The target is the eukaryotic large ribosomal subunit protein uL14: MSKRGRGGSSGAKFRISLGLPVGAVINCADNTGAKNLYIISVKGIKGRLNRLPSAGVGDMVMATVKKGKPELRKKVHPAVVIRQRKSYRRKDGVFLYFEDNAGVIVNNKGEMKGSAITGPVAKECADLWPRIASNAGSIA

The starting binder is a nanobody (VHH): EVQLVESGGGLVQPGRSLTLSCAASGFTSGDILMGWYRQAPGKQRELVAAILGPSTYIADSVKGRFTISRDNAKNSIYLQMNSLRPEDTALYYCAALDFDVKRFYWGQGTQVTVSS

A model of the two together, with the target as the first chain:
Amino acid sequence: MSKRGRGGSSGAKFRISLGLPVGAVINCADNTGAKNLYIISVKGIKGRLNRLPSAGVGDMVMATVKKGKPELRKKVHPAVVIRQRKSYRRKDGVFLYFEDNAGVIVNNKGEMKGSAITGPVAKECADLWPRIASNAGSIA
Amino acid sequence: EVQLVESGGGLVQPGRSLTLSCAASGFTSGDILMGWYRQAPGKQRELVAAILGPSTYIADSVKGRFTISRDNAKNSIYLQMNSLRPEDTALYYCAALDFDVKRFYWGQGTQVTVSS
């Protein structure tokens, strides 16, 4: 697993307001042919007992595709949230939000299945996911 | 009203098997993803297995040991858990996502405890 505690890692992620509960539907912003992603689980320790998990920008989720290419539909894919409508505060005090909720399909290591991203990628996502950042046309 | 009723949990020794069952009722749609989630003490609820039509998903942590199946006539899903380990100890929840109404439903949970 991760080799935390050895060299070069960025600092702790700033906590942000999470806008995407399990069951939410978001746009798929990559070029895999998926049109939407239905969030069915959120990876990581985020919730309390008996609370539905929620995701925000930079979180890896498990999702299923209802609209898109047949080979992508009715399967479960790892994905990373790159934009959220729910406003959140950054460490510098700035509040921001995106015009949509969006994610991109990845493998379990965070490597994108597609090669291109439509629209901006939140900085919080780009800081955590180098493979996503490298495919981003812009980072907000 | 949508209901999910789990059964089959219990106390078992490591290496043994259990089968969990979940009976579903009250759905008006045929386009439903169903699955099993588990929550160990102090941990977040995690997806273990899911089934949507003929397609299945099994989490890597249990691949090769757990399988999921569905009996459409009985409107039920099953989680076959083989080679159980102490780390499989958790409250297991049946869950369903109804794509037409975009709602996620949860059962009450059934406890699985794997201990010597």

The site centers on target strand residues Tyr38, Ile40, Met62 and Thr64, bordered by Lys66 and Val76 in loops and by Arg73 and Lys74 in a helix. Numbering is sequential along each chain and follows no antibody scheme. All structures and binding outcomes are computed, not measured.

The first variant has serine in place of Phe99, a CDR3 residue resting against target Tyr38, Thr64 and Lys66. Its predicted affinity is maintained, and the starting design remains the running best. Ser99 only grazes Tyr38, and the binder shifts, trading contacts elsewhere in a way that may offset the missing ring.

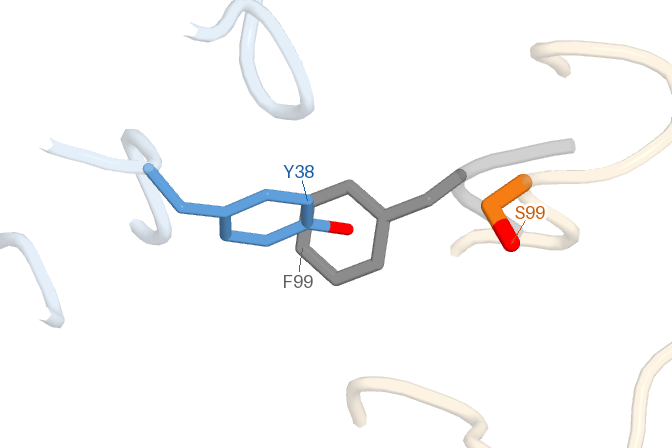
Serine (orange) in place of Phe99 (gray) near target Tyr38 (blue), with the old binder overlaid on the new pose. The close-ups each come from a single predicted structure, whose polar contacts are dashed; only those that persist from model to model count as bonds in the text.

The next variant has asparagine in place of CDR2 Ser55, which hydrogen-bonds to the target Lys74 backbone, and tyrosine in place of Phe99. Applied to the running best, the pair is predicted to disfavor binding. No reliable pose emerges, so contacts cannot explain the loss.

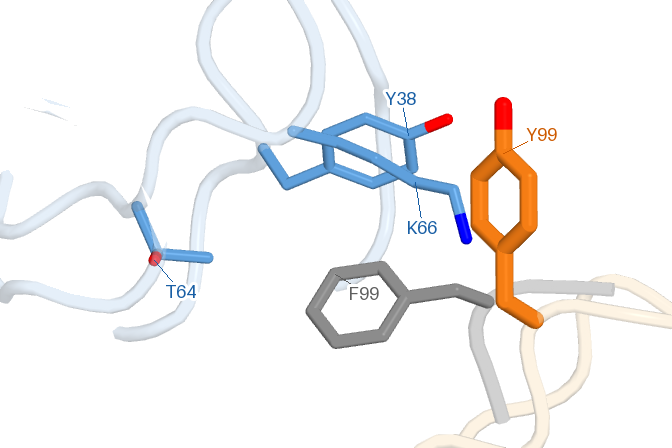
Tyrosine in place of Phe99, overlaid on the earlier pose beside target Tyr38, Thr64 and Lys66.

Asparagine in place of Asp31, the CDR1 salt-bridge partner of target Lys66, accompanies leucine in place of Phe99. The modelled interface is plausibly as stable as before. Asn31 hardly reaches Lys66, but binder Asp100 now pairs with it, perhaps compensating. Leu99 lies against target Tyr38 and Lys66 and hydrogen-bonds to Tyr38 through its own backbone.

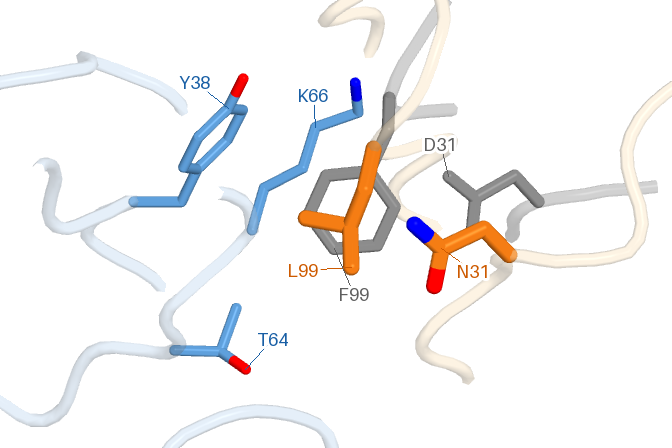
Leucine in place of Phe99 and asparagine in place of Asp31, with target Tyr38, Thr64 and Lys66.

Another variant combines arginine in place of Asp31, lysine in place of Ser55 and methionine in place of CDR3 Asp100, which only brushes target Lys66 in the running best. These substitutions within the binding region are predicted to disfavor binding strongly. The pose is uncertain, but added positive charge near target Lys66 and Lys74 is plausibly repulsive.

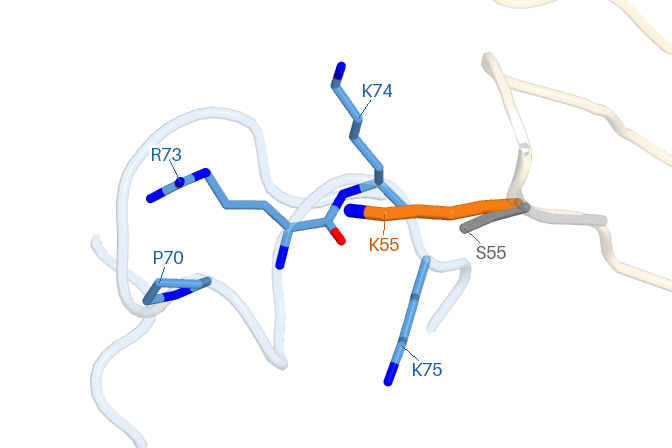
Lysine in place of Ser55, overlaid on the earlier pose beside target Pro70, Arg73, Lys74 and Lys75.

Serine in place of Asp31 and leucine in place of Phe99 come with aspartate in place of CDR3 Phe104, which covers target Val22 and Ile40. Predicted binding is far worse than that of the running best, with no dependable pose. A charge against nonpolar side chains and the loss of the Asp31 salt bridge may both contribute.

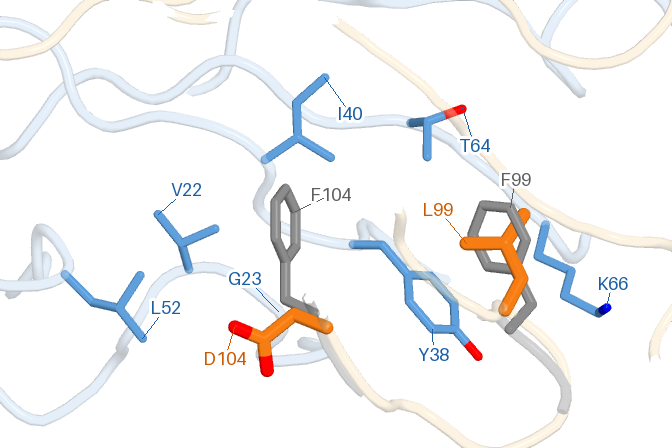
Aspartate in place of Phe104 and leucine in place of Phe99, overlaid on the earlier pose beside target Val22, Tyr38, Ile40 and Lys66.

Threonine in place of Leu97 alters a CDR3 contact with target Tyr38. With this substitution alone, binding is expected to be severely compromised. The binder cannot be placed confidently; a shorter, more polar side chain probably covers the aromatic ring poorly.

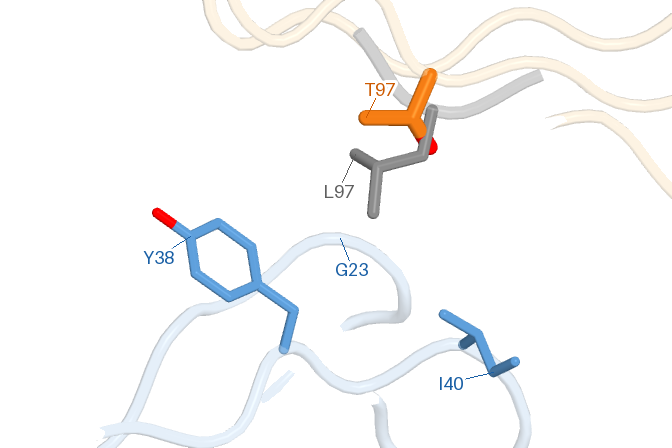
Threonine in place of Leu97, overlaid on the earlier pose beside target Gly23, Tyr38 and Ile40.

Isoleucine in place of CDR2 Tyr57, which lies against target Met62 and Val76, is paired with methionine in place of Phe104. This variant's computed affinity is maintained. Ile57 keeps only Val76, and Met104 moves to target Gly23. New framework contacts with target Val22 and Pro53 may make up the difference.

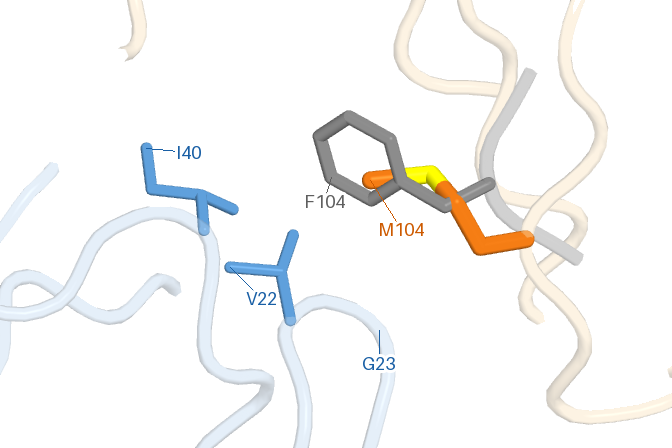
Methionine in place of Phe104, with target Val22, Gly23 and Ile40.

Valine in place of Tyr57 and leucine in place of Phe99 replace the rings beside target Met62 and Tyr38, respectively. Applied to the running best, they are predicted to favor binding, and both are carried forward. Val57 touches target Val76, and Leu99 again makes its backbone hydrogen bond to Tyr38. Binder Asp100 pairs with target Lys66, and binder Lys102 reaches Tyr38. These CDR3 gains also accompany the earlier Asn31 and Leu99 pair, suggesting that leucine lets the loop settle closer.

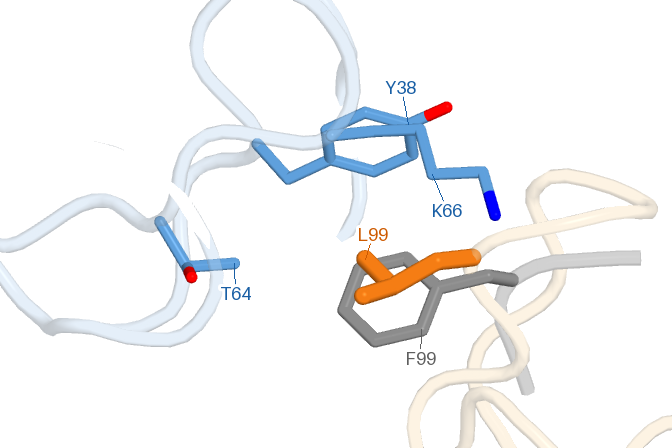
Leucine in place of Phe99, with target Tyr38, Thr64 and Lys66.

A CDR2 variant has serine in place of binder Leu52, which touches target Lys74, aspartate in place of Pro54, which has no consistent contact, and tyrosine in place of Val57. The modelled interface is plausibly more stable, and this becomes the running best. Ser52 still touches Lys74, Asp54 finds no steady partner, and Tyr57 regains target Met62. That packing or the added negative charge near a basic surface could help, but neither is isolated.

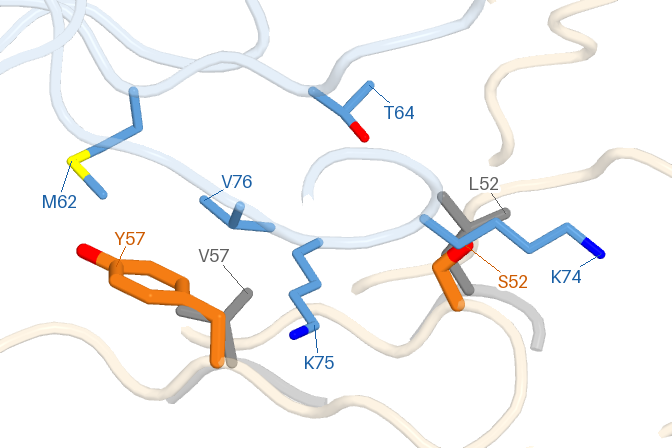
Tyrosine in place of Val57 and serine in place of binder Leu52, with target Met62, Lys74 and Val76.

Lysine in place of Ser52 again changes the residue beside target Lys74. This single substitution is predicted to favor binding and is carried forward. Lys52 hydrogen-bonds to target Thr64 and the backbones of Val65 and Arg73, while binder Ser55 recovers its bond to the Lys74 backbone. The long side chain apparently delivers its amine to a cluster of oxygen acceptors, despite the basic surroundings.

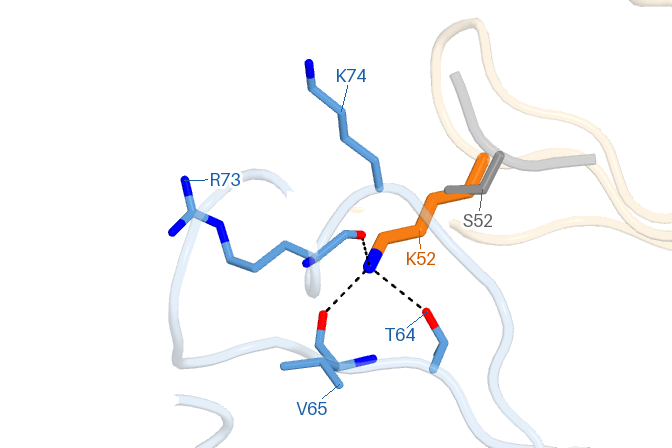
Lysine in place of Ser52, with target Thr64, Val65, Arg73 and Lys74.

Glutamate in place of Asp31 and arginine in place of Ser55 lengthen the partners of target Lys66 and Lys74. Predicted binding is far worse than that of the running best, and the pose is unresolved. Since glutamate preserves the charge, the bulky arginine near target Arg73 and Lys74 is the likelier cause, though either could contribute.

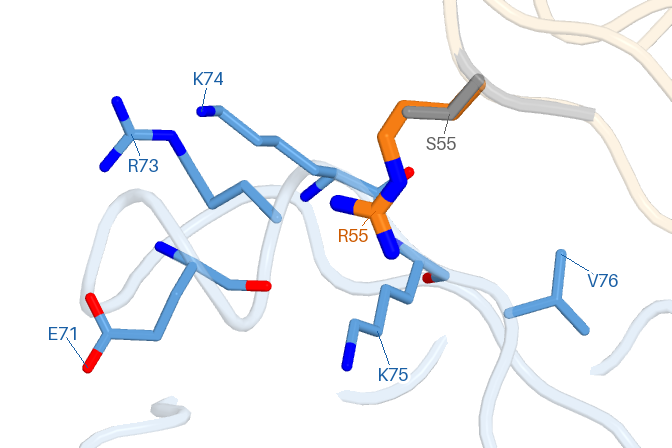
Arginine in place of Ser55, overlaid on the earlier pose beside target Glu71, Arg73, Lys74 and Lys75.

Aspartate in place of Ser55 changes only the residue bonded to the target Lys74 backbone. Binding is expected to be severely compromised. Asp55 touches Lys74 but loses the hydrogen bond. A carboxylate cannot donate one as a hydroxyl can, and charge complementarity seems not to compensate.

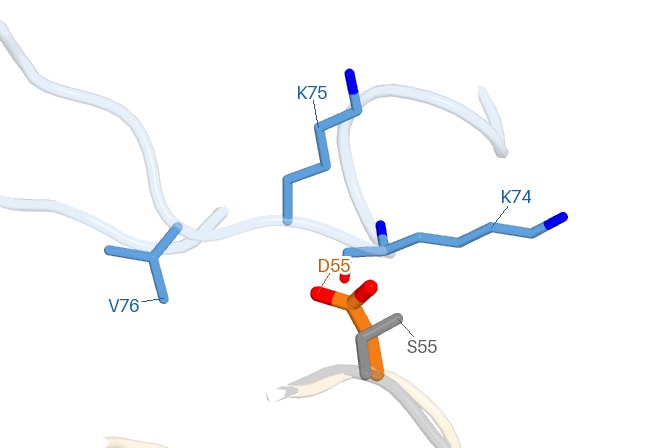
Aspartate in place of Ser55, with target Lys74, Lys75 and Val76.

Glutamate in place of Lys52, the partner of target Thr64, Val65 and Arg73, accompanies isoleucine in place of CDR3 Lys102, which lies on target Val25 and Tyr38. This variant's predicted affinity decreases. Ile102 preserves that packing, whereas Glu52 keeps the bond to Thr64 but loses those to the backbone, the more likely cause.

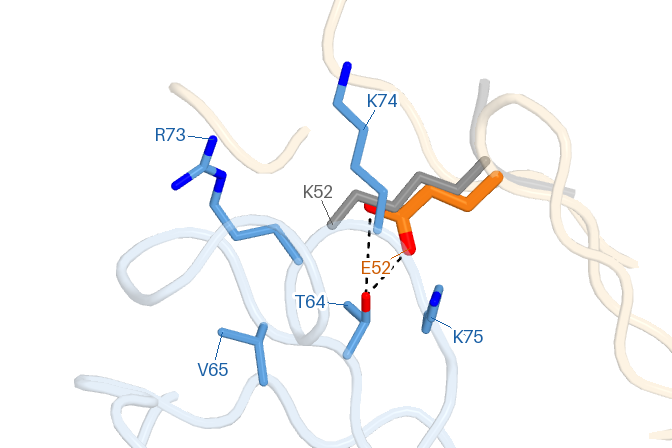
Glutamate in place of Lys52, with target Thr64, Val65, Arg73 and Lys74.

Glutamine in place of Asp31, phenylalanine in place of Tyr57 and isoleucine in place of Leu97 involve contacts with target Lys66, Met62 and Tyr38, respectively. Applied to the running best, they are predicted to disfavor binding strongly. Phe57 and Ile97 retain their partners, and Ile97 adds target Ile40, but Gln31 scarcely meets Lys66. The lost salt bridge is a plausible cause, although asparagine at this position is tolerated in an earlier variant.

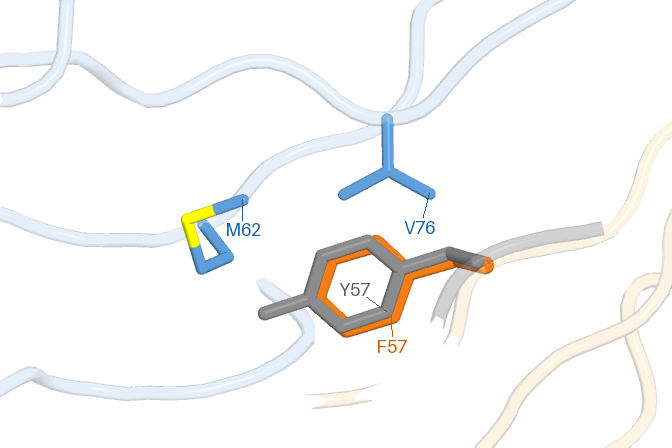
Phenylalanine in place of Tyr57, with target Met62 and Val76.

Asparagine in place of Asp31 is next combined with phenylalanine in place of Leu99, which engages target Tyr38 and Lys66. The modelled interface is plausibly far less stable, and no trustworthy pose is found. The binder's Asp100 salt bridge appears only alongside Leu99, so Lys66 may be left without an acidic partner.

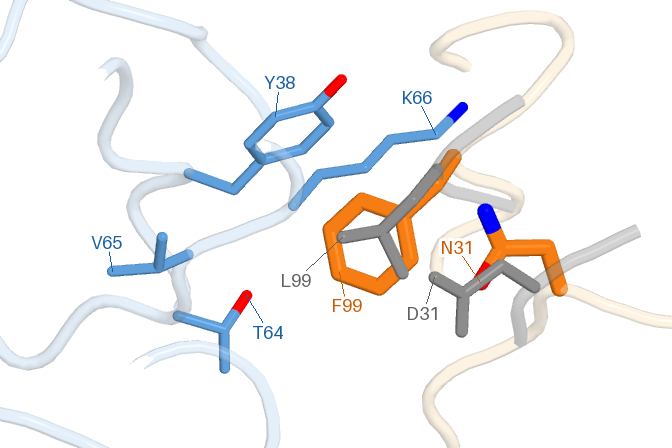
Phenylalanine in place of Leu99 and asparagine in place of Asp31, with target Tyr38, Thr64, Val65 and Lys66.

Isoleucine in place of Asp31 and threonine in place of Ser55 put branched side chains at the contacts with target Lys66 and Lys74. Together they are predicted to disfavor binding strongly. Thr55 keeps the backbone hydrogen bond, while Ile31 makes no lasting contact, which suggests that the missing salt bridge matters more.

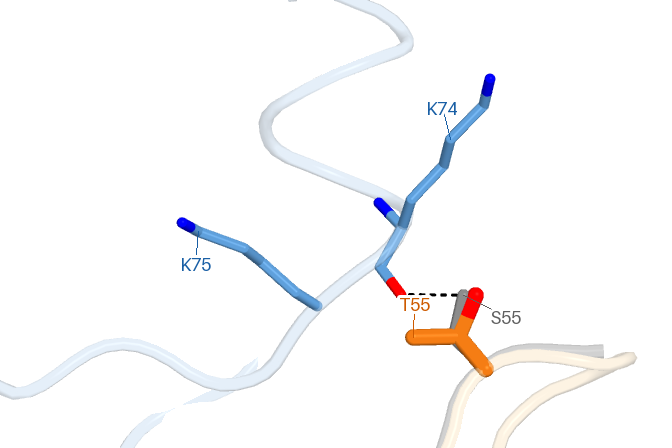
Threonine in place of Ser55, with target Lys74 and Lys75.

Aspartate in place of Ser55, the partner of target Lys74, joins threonine in place of Leu97 and lysine in place of Leu99, both neighbors of target Tyr38. Predicted binding is far worse than that of the running best, with no reliable pose. The first two substitutions are each unfavorable alone, and Lys99 may also repel target Lys66.

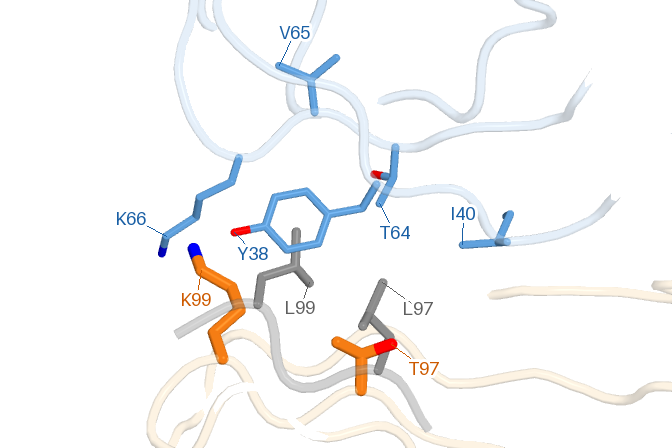
Lysine in place of Leu99 and threonine in place of Leu97, overlaid on the earlier pose beside target Tyr38, Ile40 and Lys66.

The best design overall has lysine in place of binder Leu52, aspartate in place of Pro54 and leucine in place of Phe99: EVQLVESGGGLVQPGRSLTLSCAASGFTSGDILMGWYRQAPGKQRELVAAIKGDSTYIADSVKGRFTISRDNAKNSIYLQMNSLRPEDTALYYCAALDLDVKRFYWGQGTQVTVSS

It is predicted to bind far better than the starting design, with moderate confidence in the modelled interface.

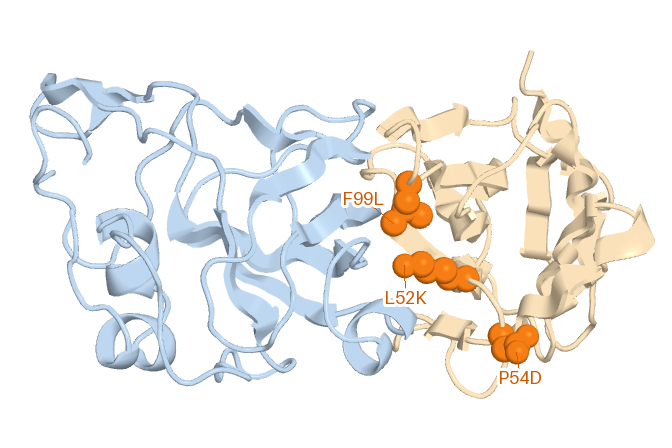
The final complex, with the target pale blue, the binder pale orange and side chains that differ from the start as orange spheres.

The predictions favor a binder that covers the target's strands with nonpolar side chains. Binder Leu97 and Leu99 sit on target Tyr38, binder Leu33, Tyr37 and Leu47 surround target Ile40, and binder Tyr57 spans target Met62 and Val76. Binder positions 57 and 104 appear to accept some other hydrophobic residues. Around this core, the predictions favor Asp31 and Asp100 paired with target Lys66, a long hydrogen-bond donor at binder position 52 reaching target Thr64 and the nearby backbone, and a small hydroxyl at position 55 for the target Lys74 backbone. They disfavor aspartate at binder position 55 and threonine at 97. On the weaker evidence of combined substitutions, they also argue against replacing Asp31, placing a large basic residue at 55, or introducing an acid at 52 or 104.